Designing a minibinder against an SseB N-terminal domain

An exposed β-strand beside a patch of leucines poses a double chemical problem. Its backbone amides and carbonyls need hydrogen-bond partners once water is displaced, while the neighboring side chains need a nonpolar surface of matching shape. The target here, an SseB protein N-terminal domain-containing protein from Streptosporangiaceae, offered such a site to a 94-residue minibinder. All structures were computed, and each change in binding was a model's estimate of interface quality, with nothing measured.

Target sequence: MSDIPLFVPIRIGASFLSLRLFRTPSGTRTAVAFSSSARLAEVLGAEQPWTRISEPGLRGLLQDLGVVGVVVDPTVTPVQRVA

Starting binder: MSEEELEKLFKELGFSVRRIEAGKYPIIIIKDKNGRNKLPIHIPGNKLIVVGNKDFRISREELFIILKAILGERFSEEKIEKIVDELLEYLKEQ

Modelled complex:
Amino acid sequence: MSDIPLFVPIRIGASFLSLRLFRTPSGTRTAVAFSSSARLAEVLGAEQPWTRISEPGLRGLLQDLGVVGVVVDPTVTPVQRVA
Amino acid sequence: MSEEELEKLFKELGFSVRRIEAGKYPIIIIKDKNGRNKLPIHIPGNKLIVVGNKDFRISREELFIILKAILGERFSEEKIEKIVDELLEYLKEQ
Repeated sequence: MSDIPLFVPIRIGASFLSLRLFRTPSGTRTAVAFSSSARLAEVLGAEQPWTRISEPGLRGLLQDLGVVGVVVDPTVTPVQRVA
Repeated sequence: MSEEELEKLFKELGFSVRRIEAGKYPIIIIKDKNGRNKLPIHIPGNKLIVVGNKDFRISREELFIILKAILGERFSEEKIEKIVDELLEYLKEQ
């Protein structure tokens, strides 16, 4: 099975990057990912930076961090992460 | 530094580390003394991508020692100190 990469939104900081996470209406953390950069840009905007991560890599990064799941190719933006 | 040397250093500080082979670049996960994941780090090339957890209790000195061991071949000490300071602020905001 080939490792098809996912496109995952990030925040660009001065010294490092971080994954941009979102919150469900109940306040729990969730991650979103996209099958293409074009789909990411349609939902999150053309200015949203992203990185490519395999699905196993993304799930490994999120393991045990209270992230309830990964939504692939959402059609609308989930609730914004509270800063 | 070898994976074995990293494990010994982390154990002496009261932390553990796990490496996940999930694609082209490894993911390094810093765990607390209870084995809970606290700071996963993905290092694709010369980039540093993190996902933080505000429950991670670590001193500045401990974080510097850990990150110098992981990143010392890639970044100067001055850069690592900046990463440490910014990461501590980031973790408080999570």

In the starting model, the binder's fourth strand paired with target Leu17 and Leu19 through the backbones of Leu48 and Val50. Binder Ile27, Pro40, His42 and Val51 met the target helix and loop carrying Leu61, Leu62 and Leu65. On the other flank, Glu86, Leu87 and Tyr90 of the binder's third helix lay against target Ser15, Phe16 and Ser18. Each mutant was made from the best design so far, the incumbent, and compared with it. Only a mutant that displaced the incumbent passed its substitutions on.

Mutant 1. Changing binder Leu48 to Asn and Glu86 to Val made predicted binding much weaker. Leu48 had paired through its backbone with target Leu17, and Glu86 had hydrogen-bonded to target Ser15. Asparagine is a poorer strand former than leucine, and valine has no side-chain hydrogen-bonding group, so either could have contributed. The model could not place this binder reliably, leaving no new contacts to inspect.

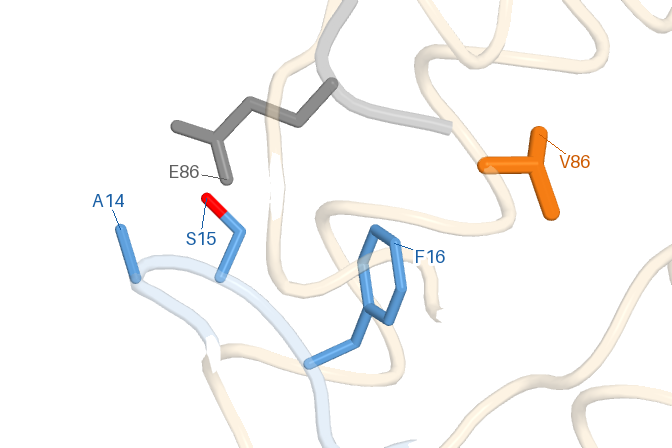
Glu86 to Val, overlaid on the earlier pose near target Ala14, Ser15 and Phe16, with the old side chain gray, the new one orange and target residues blue. In every panel, a dashed line is a polar contact in that particular model; the text follows the consensus of the predictions, so the two can differ.

Mutant 2. With binder Val50 to Tyr and Val51 to Tyr, predicted binding was weaker. In the paired strand, Val50 had rested against target Phe16 and Ser18, while Val51 faced target Leu19, Leu62 and Leu65. The mutant's docking was uncertain. Aromatic rings may have been too bulky for spaces that suited valine, although neither substitution was tested alone.

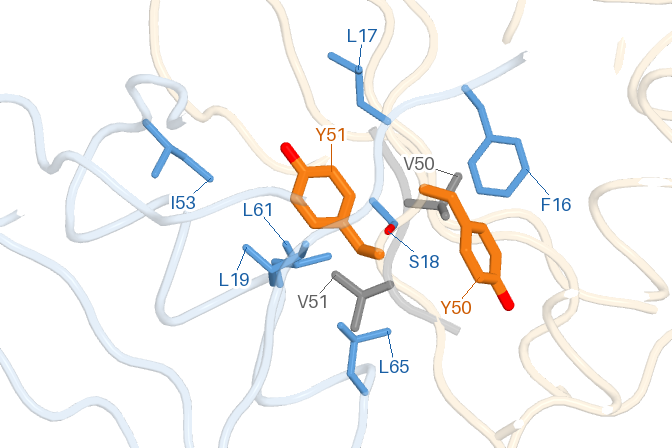
Val50 to Tyr and Val51 to Tyr, with target Phe16 to Leu19, Ile53, Leu61 and Leu65.

Mutant 3. Binder Ile41 to Phe together with Val50 to Ile gave far weaker predicted binding. Ile41, in the third strand, had only grazed target Leu61, whereas Val50 was central to the strand pairing. No dependable complex emerged. Both substitutions added volume, which might have disturbed the binder's own packing or its fit to the target.

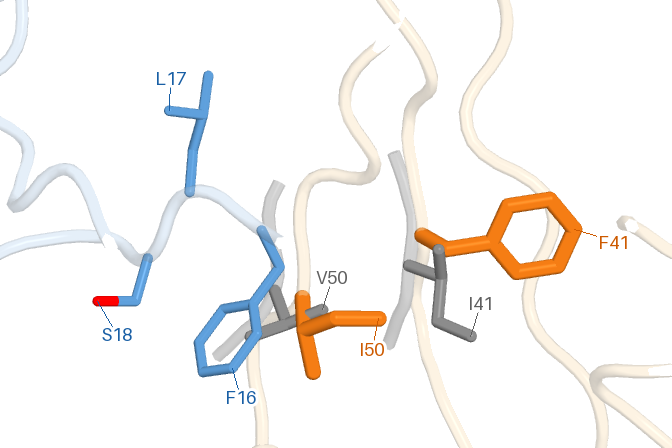
Ile41 to Phe and Val50 to Ile, with target Phe16, Leu17 and Ser18.

Mutant 4. Predicted binding was about the same after binder Ile29 to Met and Glu86 to Val. Met29, in the second strand, remained peripheral, brushing target Gly60, Leu61 and Gln63. Val86 traded the hydrogen bonds to target Ser15 for packing against Ser15 and Phe16. Binder Arg18 and Lys31 gained salt bridges to target Asp64, while other contacts lapsed, including the Gly52 bond to target Arg29. The glutamate was thus dispensable in this setting, which cast suspicion on Asn48 in mutant 1. The starting design remained the incumbent.

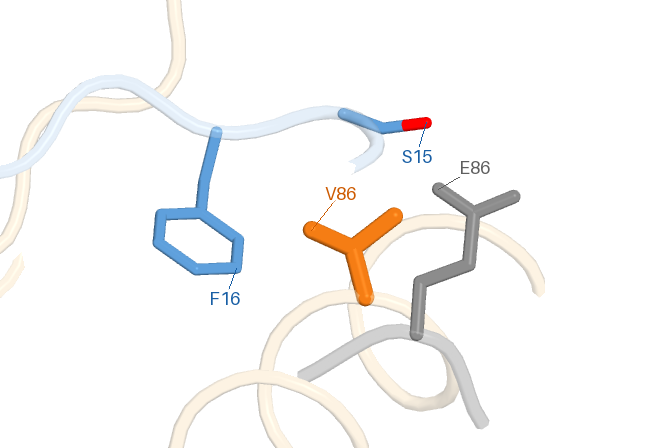
Glu86 to Val beside target Ser15 and Phe16, with the old binder overlaid on the new pose.

Mutant 5. Binder Ile49 to Leu left predicted binding essentially unchanged. The isoleucine, in the paired strand, had lain against target Leu17 and Leu19. Leucine kept those partners and also reached target Ser18 and Leu61, while binder Val50 lost touch with Ser18. The site apparently accepted either shape of a medium aliphatic side chain, but the wider reach brought no advantage and Ile49 stayed.

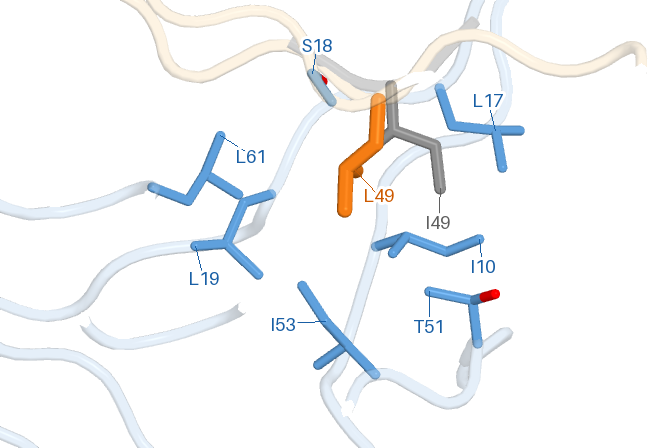
Ile49 to Leu among target Ile10, Leu17, Ser18, Leu19, Thr51, Ile53 and Leu61.

Mutant 6. Binder Ile49 to Ser, on its own, weakened predicted binding sharply. The model no longer settled on a trustworthy arrangement. Serine is small and polar, and it probably left target Leu17 and Leu19 without the nonpolar cover that both isoleucine and leucine had supplied.

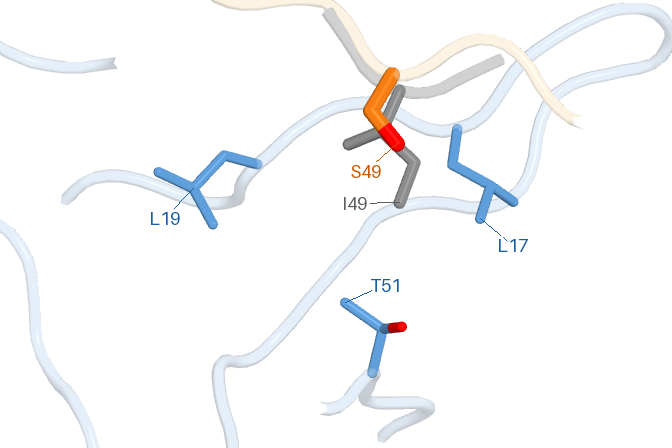
Ile49 to Ser, with target Leu17, Leu19 and Thr51.

Mutant 7. Predicted binding was far weaker with binder Ile49 to Gln and Glu86 to Gly. The complex was too uncertain to interpret. Glutamine offered more bulk than serine but would have put a polar amide against the same target leucines. Glycine removed the side chain that had bonded to target Ser15 and may have loosened the binder's helix, so the loss could not be assigned to position 49 alone.

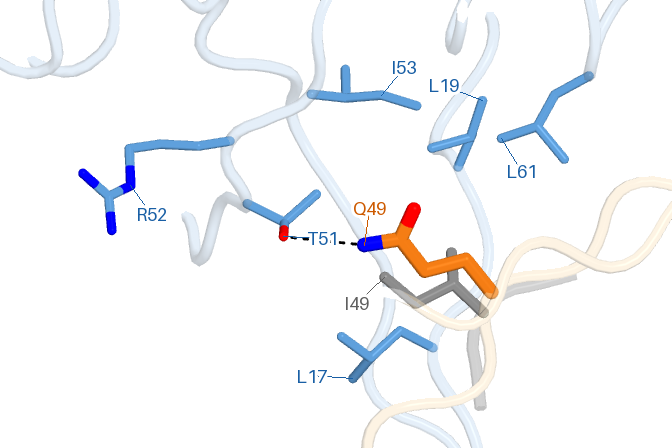
Ile49 to Gln, with target Leu17, Leu19, Thr51, Arg52, Ile53 and Leu61.

Mutant 8. Binder Ile29 to Tyr combined with His42 to Val produced weaker predicted binding. Ile29 had skimmed target Gly60, and His42, in the third strand, had leaned on target Leu61. Valine may have been too short to cover that leucine, or tyrosine too large beside the target helix. Without a reliable docked structure, these possibilities could not be separated.

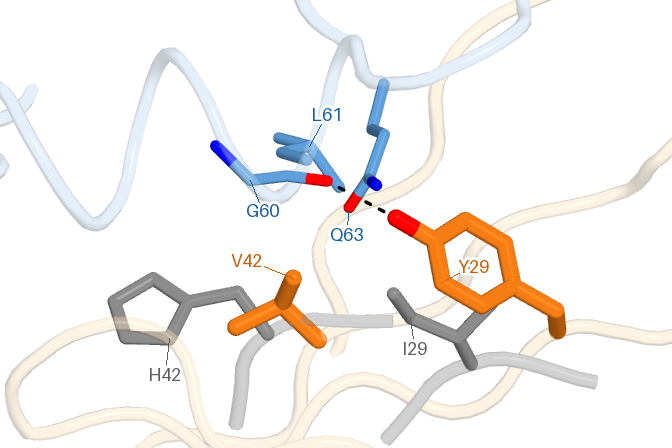
Ile29 to Tyr and His42 to Val, with target Gly60, Leu61 and Gln63.

Mutant 9. After binder Glu86 to Ile and Gln94 to Asp, predicted binding came out weaker. Isoleucine could not reproduce the hydrogen bonds to target Ser15, but neither could the valine tolerated in mutant 4. Gln94, the binder's last residue, had made only glancing contact with target Arg23. The mutant's position was poorly defined, and the old contacts did not explain the result.

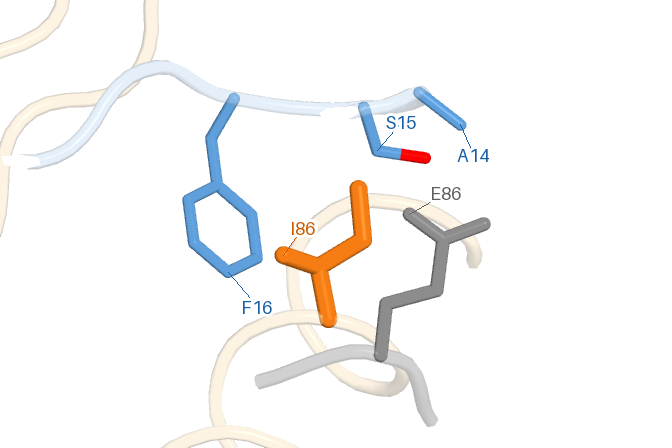
Glu86 to Ile, overlaid on the earlier pose near target Ala14, Ser15 and Phe16.

Mutant 10. The single substitution of binder Glu86 to Tyr made predicted binding much weaker. No credible binding mode was found. Since valine had been accommodated here, the loss of glutamate's bonds to target Ser15 seemed an incomplete explanation. The large, rigid ring may also have fitted badly against the target loop from Ala14 to Phe16.

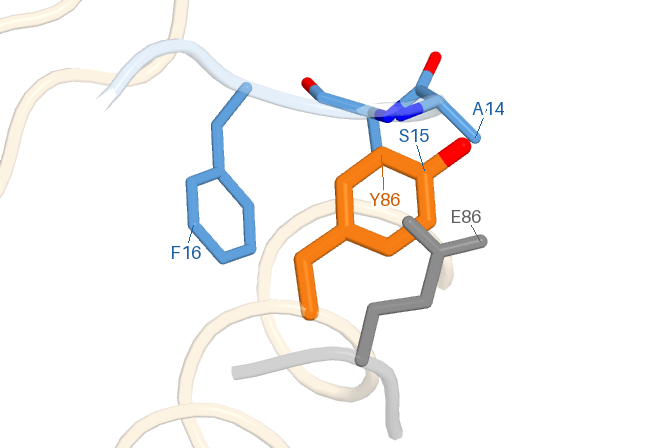
Glu86 to Tyr, overlaid on the earlier pose near target Ala14, Ser15 and Phe16.

Mutant 11. Binder Val50 to Thr with Tyr90 to Trp made no appreciable difference to predicted binding. Threonine, branched and sized like valine, kept the backbone bonds to target Leu17 and Leu19 and the contact with Phe16, though not that with Ser18. Trp90 covered target Phe16 and Ser18 as tyrosine had. Binder Glu86 gained packing along target Ala14 to Phe16, while Gly52 lost its bond to target Arg29. These shape-conserving substitutions were tolerated but not retained.

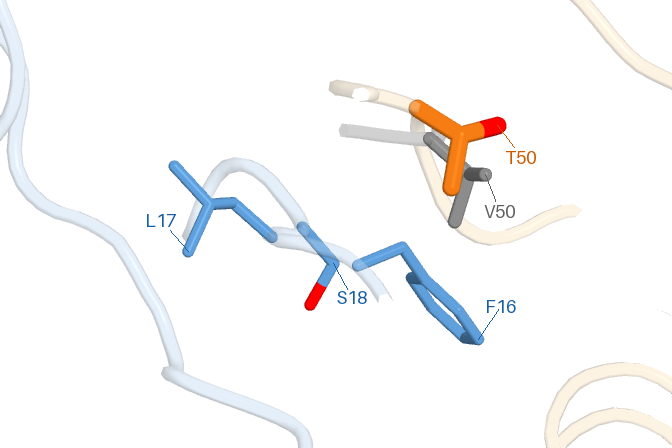
Val50 to Thr, with target Phe16, Leu17 and Ser18.

Mutant 12. Binder Pro40 to Asn and His42 to Arg, both in the third strand, gave far stronger predicted binding. Asn40 preserved proline's contacts with target Leu61 and Leu65 and added hydrogen bonds to the backbone of Leu61 and Gln63. Carbonyls near the end of a helix often lack partners, so an amide donor plausibly suited this spot. Arg42 stayed against Leu61, and its longer chain also reached target Ile53. Elsewhere, binder Ile49 gained contact with Leu61 and Asn53 bonded to target Arg29, while Ile27 left target Gly57. The gain belonged to the pair, and this mutant became the incumbent.

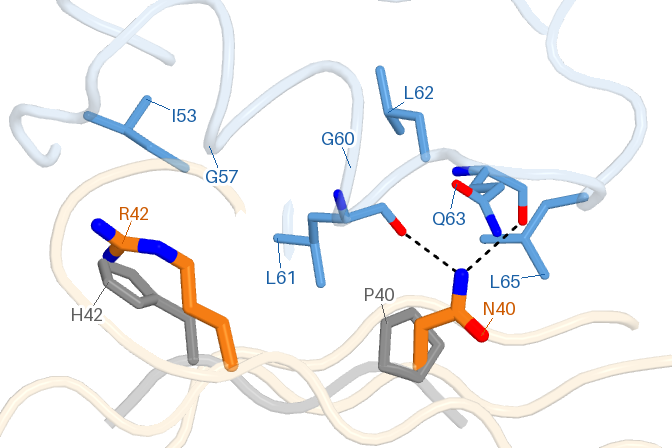
Pro40 to Asn and His42 to Arg, with target Ile53, Gly57, Gly60 to Gln63 and Leu65.

Mutant 13. Predicted binding became weaker when binder Leu48 was changed to Pro. Proline kept a backbone bond to target Leu17 and added contact with Phe16, and binder Lys47 gained contacts with target Gly13 and Leu17. However, the backbone bonding between binder Val50 and target Leu19 was lost. The constrained ring probably distorted the paired strand, at a cost the new contacts did not repay.

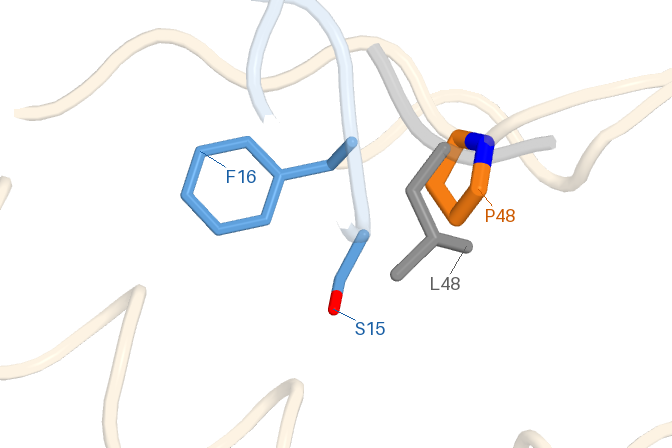
Leu48 to Pro, with target Ser15 and Phe16.

Mutant 14. Binder Glu86 to Arg with Leu87 to Gln led to much weaker predicted binding. The incumbent's glutamate had lain along target Ala14 to Phe16 and bonded to Ser15, but arginine found no lasting partner on the target. Gln87 kept leucine's contact with Phe16 and added a hydrogen bond to target Ser18. Farther away, binder Asn37 gained a bond to target Asp64, while Ile49 lost target Leu19 and Asn40 lost target Leu65. The new polar contacts apparently did not offset the lost packing.

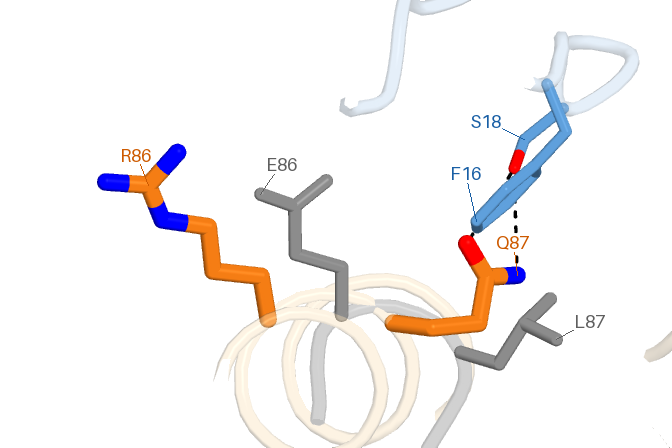
Glu86 to Arg and Leu87 to Gln near target Phe16 and Ser18, with the old binder overlaid on the new pose.

Mutant 15. Changing binder Asn40 to Asp weakened predicted binding. Aspartate has almost the same shape, but its carboxylate cannot donate hydrogen bonds to carbonyls. The bonds to target Leu61 and Gln63 disappeared, leaving only faint contact with Gly60 and Leu61. Binder Lys38 took up bonds to that stretch of backbone, while Ile27 lost its hold on the target helix. This supported the inference that the amide at position 40 mattered.

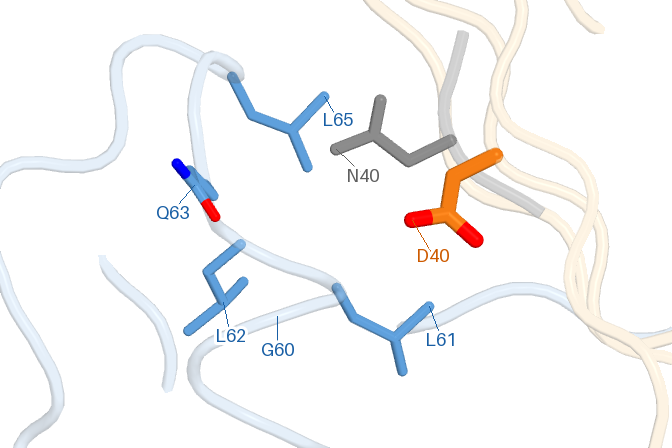
Asn40 to Asp, with target Gly60 to Gln63 and Leu65.

Mutant 16. With binder Ile83 to Lys, predicted binding was much weaker. Ile83, in the third helix, had rested against target Ser15, and the mutant could not be docked with any certainty. That modest contact hardly explained so large a loss. The isoleucine may also have helped seat the helix against the rest of the binder, a role poorly suited to a charged residue.

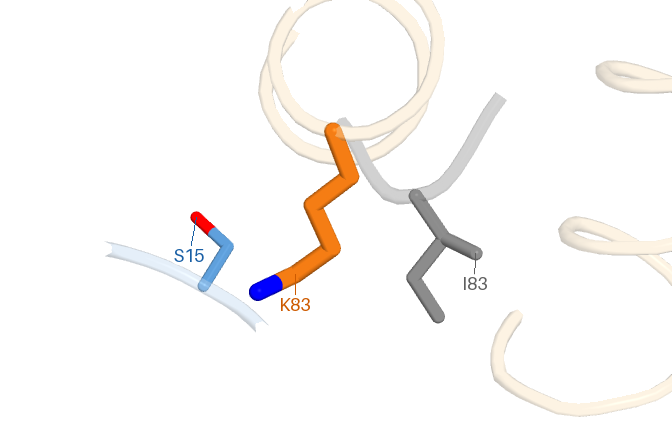
Ile83 to Lys beside target Ser15.

Mutant 17. Binder Pro44 to Gln gave stronger predicted binding. Neither residue at this third-strand position touched the target consistently, so the effect was presumably indirect. Binder Lys47 now lay against target Leu17, and Asn37 bonded to the backbone of target Gln63 and replaced Lys38 against target Asp64. Removing proline's backbone constraint may have let the sheet settle more favorably. This mutant became the incumbent, carrying Asn40, Arg42 and Gln44.

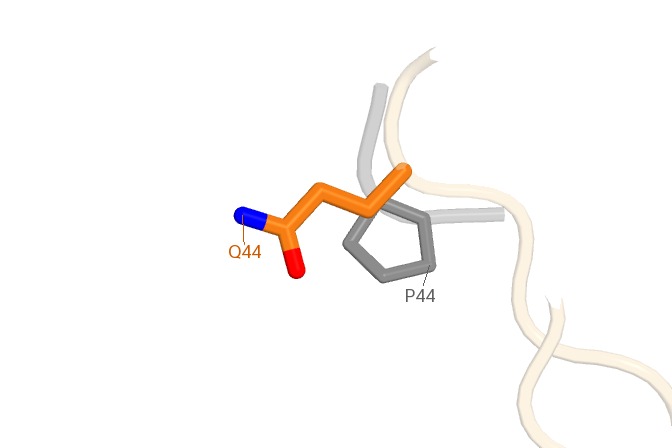
Pro44 to Gln, with no target residue near enough to be drawn.

Mutant 18. Predicted binding was far weaker after binder Lys47 to Gln. The lysine, in the fourth strand, had lain against target Leu17, presumably through its hydrocarbon stem. Glutamine shortened that stem and removed the positive charge. The resulting complex was unreliable, so it was unclear which property had mattered.

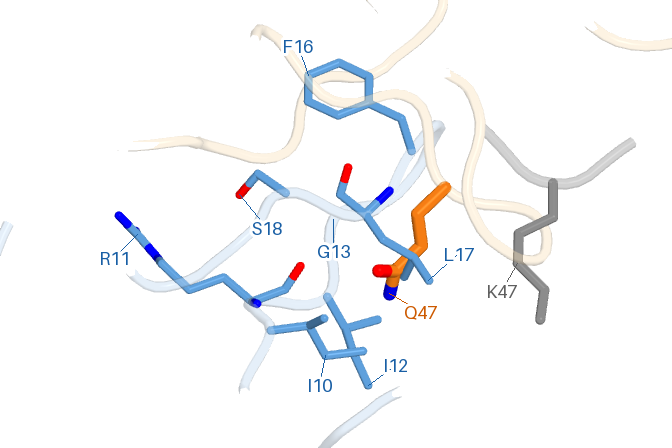
Lys47 to Gln, overlaid on the earlier pose near target Ile10 to Gly13 and Phe16 to Ser18.

Mutant 19. Binder Lys31 to Arg left predicted binding about level with the incumbent's. The lysine, in the second strand, had scarcely reached target Asp64, whereas arginine formed a salt bridge with it. Ion pairs at the rim of an interface compete with water and often contribute little, which may explain why this one earned no place in the design.

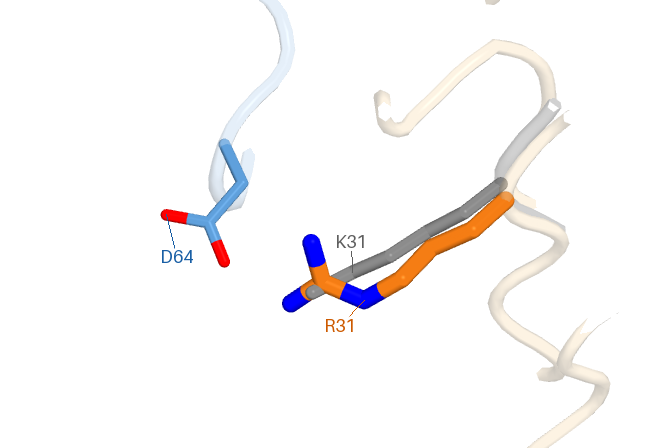
Lys31 to Arg beside target Asp64.

The best design overall was mutant 17, which differed from the start by Pro40 to Asn, His42 to Arg and Pro44 to Gln. Its interface was modelled with confidence, and its predicted binding was far stronger than that of the starting binder.

Final binder: MSEEELEKLFKELGFSVRRIEAGKYPIIIIKDKNGRNKLNIRIQGNKLIVVGNKDFRISREELFIILKAILGERFSEEKIEKIVDELLEYLKEQ

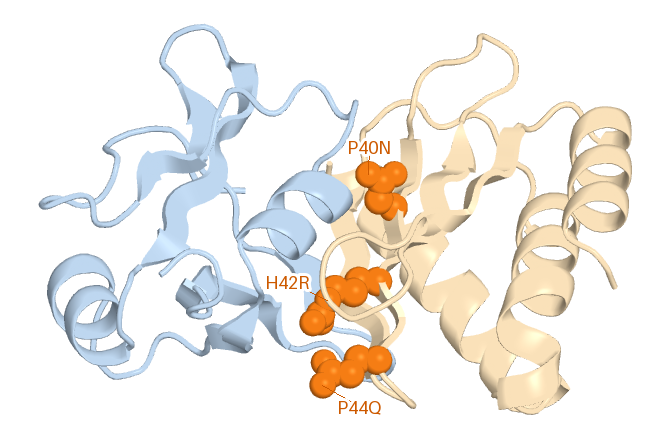
The whole final complex, with the target pale blue, the binder pale orange and the side chains that differ from the start as orange spheres.

For this target, the predictions favored an undistorted binder strand at positions 48 to 51, paired with target Leu17 and Leu19. Within it, they favored isoleucine or leucine at 49, a small branched residue at 50, and retention of Leu48 and Val51. Beside the target helix, they favored a neutral hydrogen-bond donor at binder position 40, with Asn40 and Arg42 together covering target Leu61, Leu65 and Ile53. Glutamine was preferred to proline at binder position 44, and lysine to glutamine at 47. Along target Ser15 and Phe16, the best arrangement kept binder Ile83, Glu86, Leu87 and an aromatic residue at 90, although valine at 86 was tolerated in one combination.

The predictions argued against polar side chains at binder position 49, proline at 48, a carboxylate at 40, lysine at 83 and tyrosine at 86, and against tyrosines at 50 and 51 together. Extra salt bridges to target Asp64 brought no evident gain. What the target appeared to reward was nonpolar cover for its leucines and well-placed partners for its exposed backbone.